Interviewer: The target is a glutamine amidotransferase domain-containing protein from the FCB group of bacteria, and the binder is a nanobody.

Target sequence: MAVFPGGFPRVLILDYSVDRSEGPLFSKYVPSGSEAIVSSVFSGDGIPSASSFSHVMHTGSSLSICVDADFVPEAAGIVEECVGLGIPQVGVCYGHQLLCRALLGPEAVGRCPEGIEAGWMDVDMMGSGLKIPGASGRVRVLQSHFDRVEAVPAGAEIVASNGHTRIQAFVDGSRRLMGFQFHPEFDREDGNNMFRRDRELLEVNGIDVDEVLAGGPSIDTGAVFFGYFFGGRWFHR

Starting nanobody: QVQLQESGGGLVQAGGSLRLSCAVSGIIFKFLQMYWYRQAPGKQRELVAIIDRRGGTYYADSAKGRFTISRDNTKNTVYLQMDNLKPEDTAVYYCNAEDWSGQYWGQGTQVTVSS

A model of the two together, with the target as the first chain:
Amino acid sequence: MAVFPGGFPRVLILDYSVDRSEGPLFSKYVPSGSEAIVSSVFSGDGIPSASSFSHVMHTGSSLSICVDADFVPEAAGIVEECVGLGIPQVGVCYGHQLLCRALLGPEAVGRCPEGIEAGWMDVDMMGSGLKIPGASGRVRVLQSHFDRVEAVPAGAEIVASNGHTRIQAFVDGSRRLMGFQFHPEFDREDGNNMFRRDRELLEVNGIDVDEVLAGGPSIDTGAVFFGYFFGGRWFHR
Amino acid sequence: QVQLQESGGGLVQAGGSLRLSCAVSGIIFKFLQMYWYRQAPGKQRELVAIIDRRGGTYYADSAKGRFTISRDNTKNTVYLQMDNLKPEDTAVYYCNAEDWSGQYWGQGTQVTVSS
Repeated sequence: MAVFPGGFPRVLILDYSVDRSEGPLFSKYVPSGSEAIVSSVFSGDGIPSASSFSHVMHTGSSLSICVDADFVPEAAGIVEECVGLGIPQVGVCYGHQLLCRALLGPEAVGRCPEGIEAGWMDVDMMGSGLKIPGASGRVRVLQSHFDRVEAVPAGAEIVASNGHTRIQAFVDGSRRLMGFQFHPEFDREDGNNMFRRDRELLEVNGIDVDEVLAGGPSIDTGAVFFGYFFGGRWFHR
Repeated sequence: QVQLQESGGGLVQAGGSLRLSCAVSGIIFKFLQMYWYRQAPGKQRELVAIIDRRGGTYYADSAKGRFTISRDNTKNTVYLQMDNLKPEDTAVYYCNAEDWSGQYWGQGTQVTVSS
């Protein structure tokens, strides 16, 4: 592990959200005493080199991963740089899809043929995912996506799944990649605020928002899943 | 029926400006992610700008600093203000709307930038 000022991790958070709302949510889960640097892909300052960071986090976005935005090749370059340097990376929703698109090309991602998955939804942990402290076999998580990952890098393990989306999470210990289709960064209150704000949109799409608001998680998903990412026991040293 | 109608195209000299409009009907506009694309003769259609339902914006490199996308939810209309136009901006400009069920396209409006 590279030495950083103060002896603690220095974490780059790449914010792909068009409204820049996702990056601050991730900052709450960076380890105590660590430095978190949020960098928006929309700021015009470019994406910083990964070489001065111990970890990289890739946020969600309202953009479809299937859109060929100009920043995508630059972000893919950072993903590959991190793999080459051994810098652990986690991607959430759009970021999860970006990791796979960057390494496997556009065919690794696509629009969900089943339609949107939105609400507090269950995922079934599997394989090494069953060893994540604080996550039991079935976990309630925030979902809001209409694209998904269709393929993971060779050697990666699928560690969560559900009936809507086969690849809900993956871990690649050799490339030091972790991806979640769901959003661990939203606690119950933040998630329910989002669902209340979007009530009309969700209800015209057949989602019973009152049922969703009643069904949130019993665990702190950010602490559980990002704690596992930062704990470092999931990859080869 | 969902309809997207572009307007505001035309002939303009290099360095000039145009404002494109796209009026949307038959769907709830405030839920839509809105896009502008363009297609020059003999070229593939390319993304120009995005505005999401909350007003966040993205611009292709060819548009940054010169074009501005905006929306007016009370008029169900998205706009593309194009400044400092160049001959290479000559194209048919298409409005595109997306919700989670699919995409909807306008018929396009011609922009011609003369030297």

What is the site like?

Designer: It spans a target helix carrying R197, D198, E200, L201 and V204, a strand carrying R111, and loops that mix polar residues with hydrophobic ones such as V18, F42, L63 and F146. Numbering runs sequentially along each chain, without an antibody scheme. None of these binders has been made or assayed, so every structure and outcome is a prediction.

Interviewer: With the starting nanobody as the parent sequence, what does K30I+F31Y+G56S do?

Designer: In CDR1, K30 forms a salt bridge with target E200, and F31 lies against target E200, L201 and V204. G56, in CDR2, grazes target V18. The variant comes out behind in the prediction. I30 hardly reaches E200, Y31 adds a hydrogen bond to the E200 backbone, and S56 meets target D19. Losing the salt bridge may contribute, but its effect is not isolated.

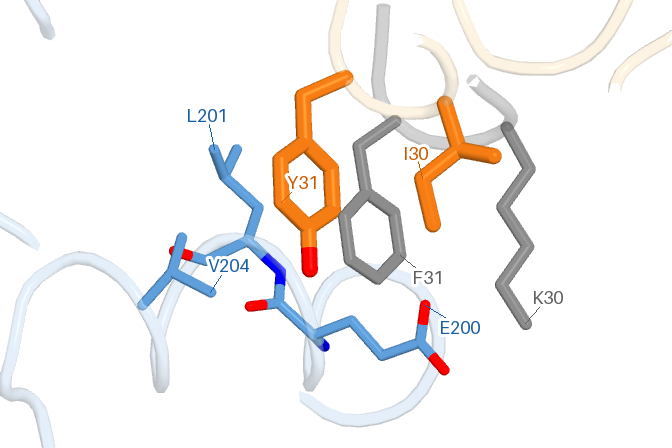
F31Y and K30I near target E200, L201 and V204, with old side chains gray, new ones orange and target residues blue. In every panel, a dashed line is a polar contact in that particular model; the text follows the consensus of the predictions, so the two can differ.

Interviewer: What about R54N?

Designer: R54, in CDR2, pairs with target D198 but also presses against the positively charged target R197. The variant scores level with the parent sequence and is not adopted. N54 makes no lasting contact, so perhaps an attraction and a repulsion disappear together.

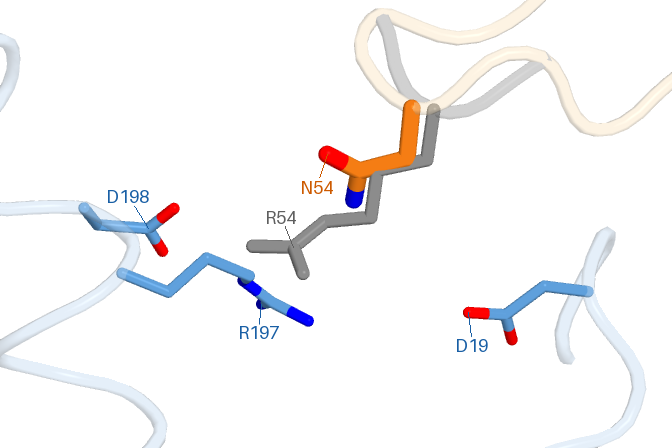
R54N beside target D19, R197 and D198.

Interviewer: And Y58T?

Designer: Y58, also in CDR2, rests on target F42, A69 and F71 and hydrogen-bonds to the target's D70 backbone. The calculation rates the two about equally, and the parent sequence stays. T58 settles against target V18 and F42, which may compensate for the missing ring.

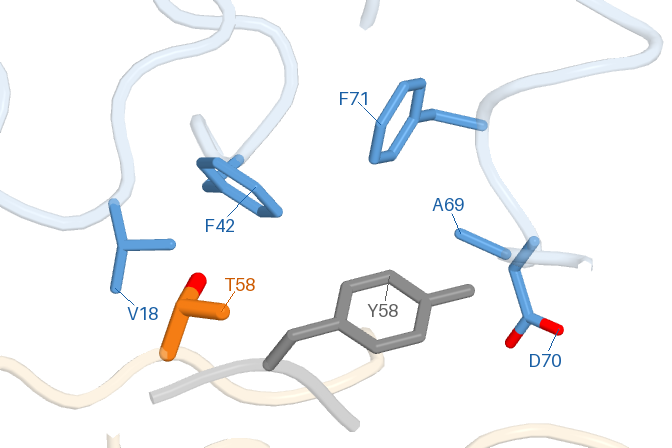
Y58T with target V18, F42, A69, D70 and F71.

Interviewer: How does E98D fare?

Designer: E98, in CDR3, makes a salt bridge with target R111. This variant is favored by the calculation and becomes the parent sequence. D98 keeps that bridge, so the contacts alone don't explain the gain. Possibly the shorter side chain gives up less freedom when it pairs.

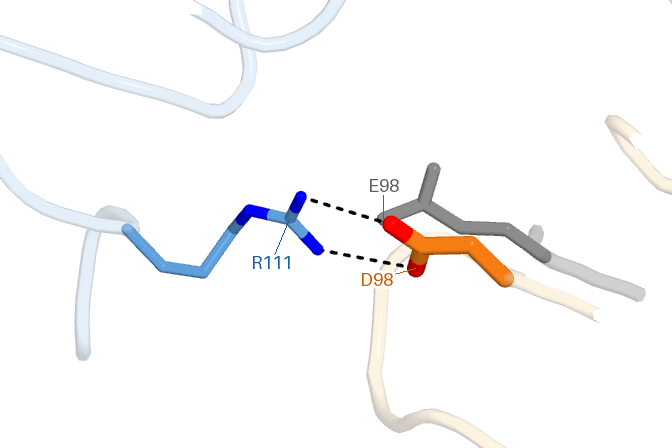
E98D next to target R111.

Interviewer: What happens with R53K+Y58F+D98Y?

Designer: R53 bridges to target D198 and leans on target L201, Y58 sits at the target's F42 patch, and D98 pairs with target R111. By the model, the variant is far less likely to bind. It has no reliable placement, so new contacts can't be read. Removing the charge at 98 is a plausible cause, although the changes at 53 and 58 could also matter.

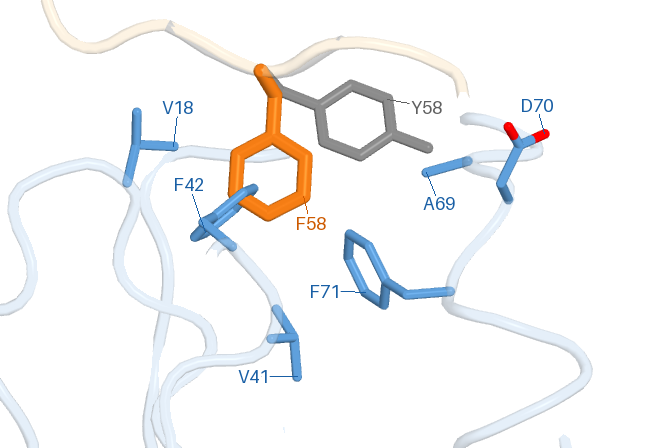
Y58F, with the variant laid onto the earlier design's pose, near target F42, A69, D70 and F71.

Interviewer: And Y35F+T57S+W100E?

Designer: Y35 touches target V67, T57 skims target V18 and F42, and W100, in CDR3, nestles against target I116, F146 and L201. This scores below the parent sequence. The binder shifts, and its framework residue D61 leaves target D70. F35 only brushes target L63, S57 has no stable partner, and E100 retains just F146. A charge probably suits that hydrophobic patch poorly, though the other mutations may share the blame.

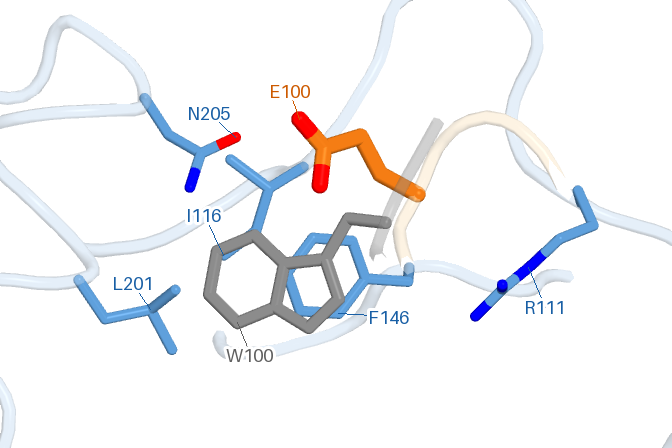
W100E among target R111, I116, F146, L201 and N205.

Interviewer: What does Y58P do?

Designer: It removes the tyrosine lying on target F42, A69 and F71, and the result is expected to be a weaker binder. P58 touches target V18 and F42, as threonine does, but the pose moves and binder D61 trades target D70 for G44. Proline's constrained backbone may be the difficulty.

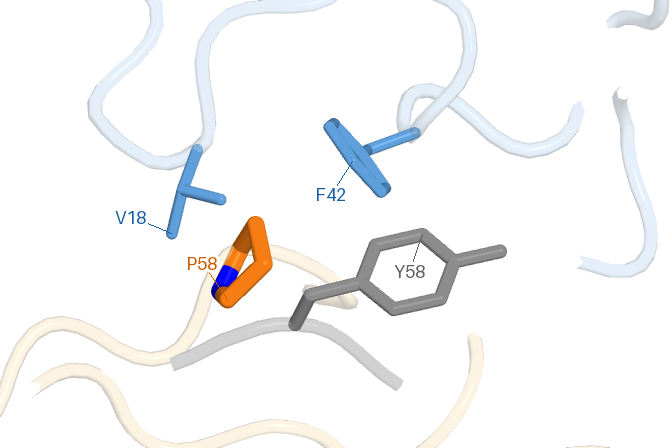
Y58P near target V18 and F42, with the old binder laid onto the new pose.

Interviewer: How about W100M?

Designer: W100 occupies the target patch of I116, F146 and L201. The variant comes out far ahead in the prediction and is the new parent sequence. M100 touches the same residues. My inference is that a flexible hydrophobic chain fits among them more easily than a broad, rigid ring.

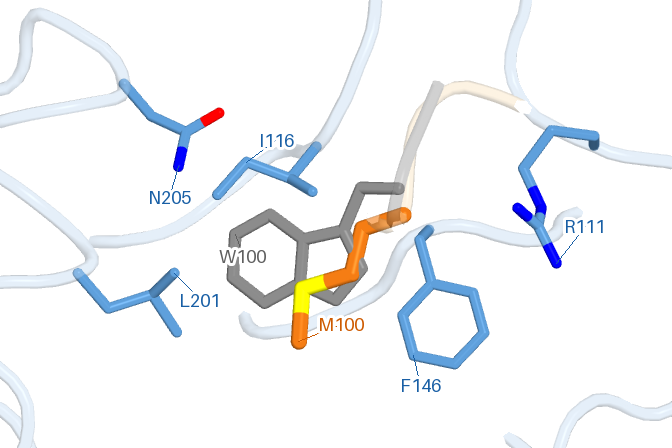
W100M with target R111, I116, F146, L201 and N205.

Interviewer: What about G56S alone?

Designer: G56 makes only glancing contact with target V18. The mutation is disfavored by the calculation. S56 lies against target V18 and D19, so added contact need not help. Glycine's backbone freedom might matter in this parent sequence, but the contacts give no clear reason.

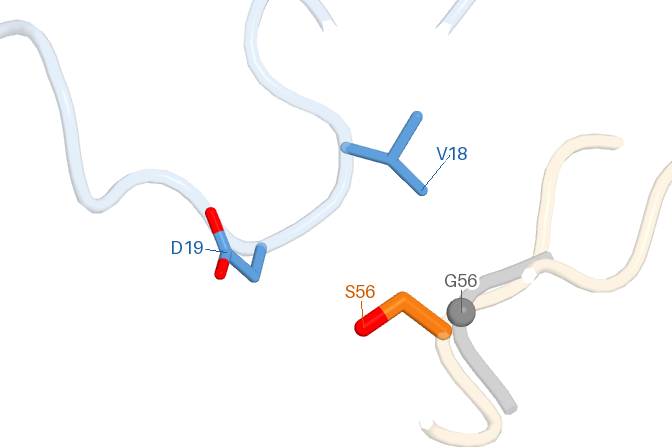
G56S beside target V18 and D19.

Interviewer: And Y58K?

Designer: Y58 still covers target F42, A69 and F71 and bonds to the D70 backbone. The variant scores far below the parent sequence, and the model cannot place it with confidence. A positive charge may be costly against this largely hydrophobic surface.

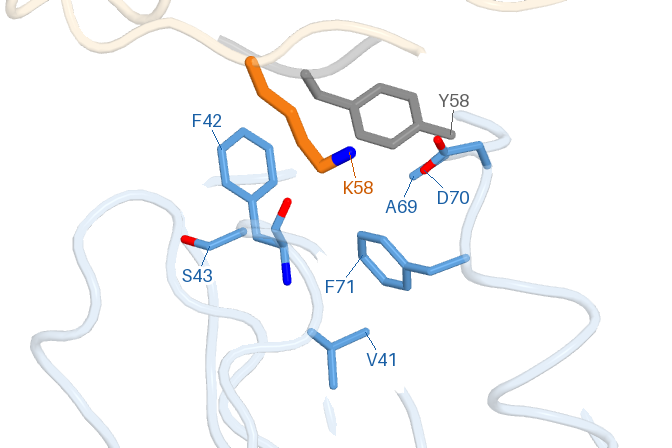
Y58K near target F42, A69, D70 and F71.

Interviewer: How does R54Y+G56S+M100V compare?

Designer: R54 contacts target R197 and D198, G56 grazes target V18, and M100 spans target I116, F146 and L201. The prediction puts this variant behind. Y54 lies along R197 and D198, hydrogen-bonding to the latter, and S56 meets V18 and D19. V100 makes a backbone hydrogen bond to target R111 but reaches only F146 in its patch, while binder Y58 loses target A69, D70 and F71. Valine may be too short, though it isn't examined alone.

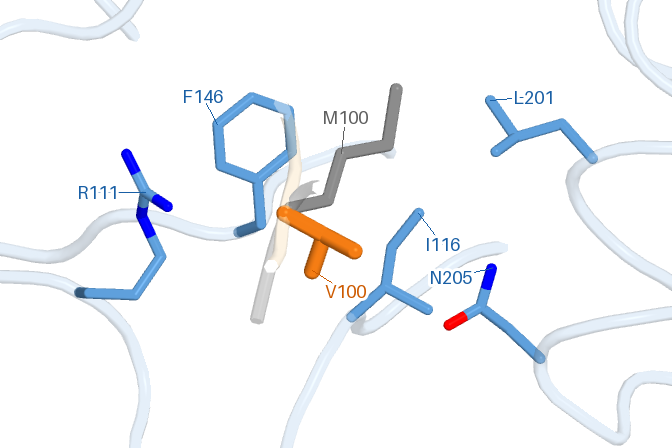
M100V among target R111, I116, F146, L201 and N205.

Interviewer: And R54Y+G56S+Y58G?

Designer: R54 and G56 start with those same contacts, and Y58 is on the target's F42 patch. This variant is expected to be a stronger binder and becomes the parent sequence. Y54 again hydrogen-bonds to target D198, S56 meets target V18 and D19, and G58 scarcely reaches the target. Binder Q33 gains a hydrogen bond to the target's S62 backbone and binder Y35 reaches target L63, although binder K64 nears the like-charged target R20.

Tyrosine at 54 may keep a partner for D198 without repelling R197, and removing the ring at 58 may let the binder settle differently. No single mutation can take the credit, especially as G56S alone is disfavored.

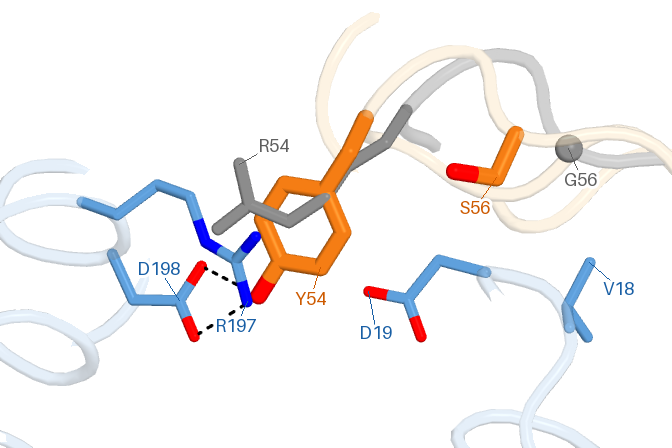
R54Y and G56S with target V18, D19, R197 and D198.

Interviewer: What comes of Y35N+Y54F+S56N?

Designer: Y35 rests on target L63 and V67, Y54 on target R197 and D198, and S56 on target V18 and D19. The model makes this variant less likely to bind. N35 has no regular contact, F54 keeps only R197, and N56 retains serine's partners. Binder M100 also loses its backbone bond to target R111. The lost packing at 35 and the missing hydroxyl at 54 are both plausible causes.

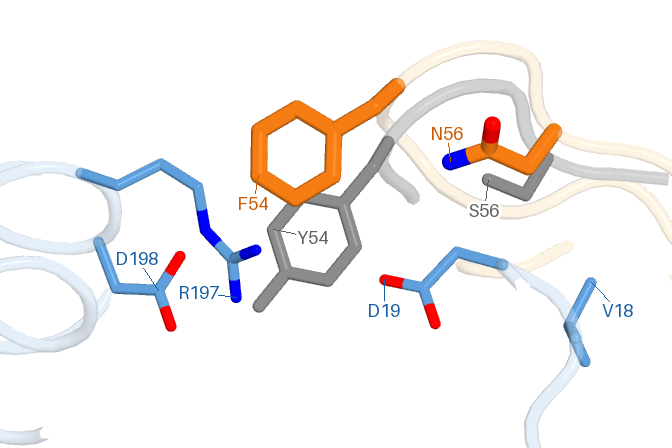
Y54F and S56N near target V18, D19, R197 and D198.

Interviewer: What about T57D+G58N+S101K?

Designer: The old residues make only light contact: T57 with target V18, G58 with target V18 and F42, and S101 with target R111. The variant scores below the parent sequence. N58 bonds to the V18 backbone and touches F42, while D57 and K101 remain peripheral. Binder S56 loses V18, and binder D61 loses its hydrogen bond to target D70. Those losses, or lysine near R111, may outweigh the new bond.

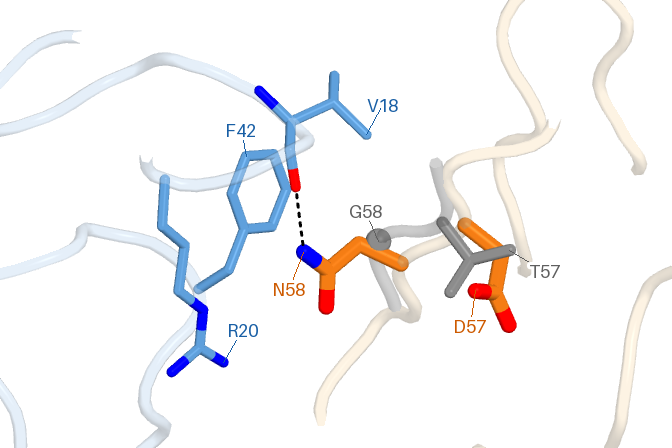
G58N and T57D beside target V18, R20 and F42.

Interviewer: Which design is best overall?

Designer: The one carrying R54Y+G56S+Y58G+E98D+W100M. It comes out far ahead of the start in the prediction, with a confidently modelled interface.

Its sequence: QVQLQESGGGLVQAGGSLRLSCAVSGIIFKFLQMYWYRQAPGKQRELVAIIDRYGSTGYADSAKGRFTISRDNTKNTVYLQMDNLKPEDTAVYYCNADDMSGQYWGQGTQVTVSS

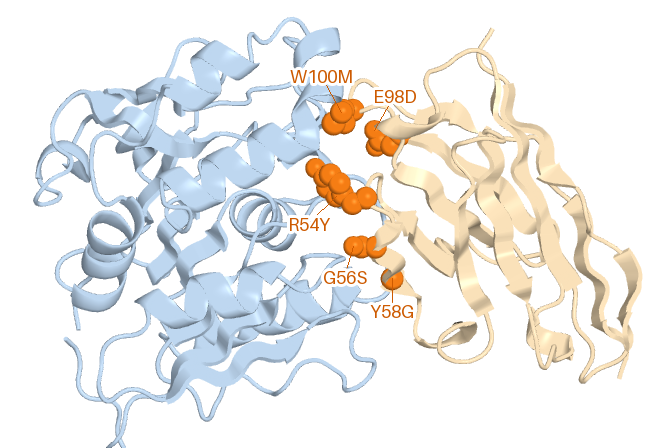
The whole final complex, with the target pale blue, the binder pale orange and side chains that differ from the start as orange spheres.

Interviewer: So what does this target want from a binder?

Designer: The predictions most clearly favor a short acid, aspartate, at binder position 98 facing target R111, and a flexible hydrophobic methionine at 100 against target I116, F146 and L201. Single mutations support both.

The remaining preferences rest on contacts and combined mutations. Along the target helix, the favored design pairs binder K30 and R53 with E200 and D198, lays binder F31 on L201 and V204, and offers D198 a tyrosine hydroxyl from position 54. Binder Y35 and I50 cover hydrophobic target loops around L63. Binder position 58 needs no ring: threonine is tolerated, and glycine is favored alongside Y54 and S56.

The calculations argue against lysine or proline at 58 and against G56S by itself. Less certainly, they disfavor glutamate or valine at 100, replacing Y35, and giving up the binder's salt bridges at 30 and 98.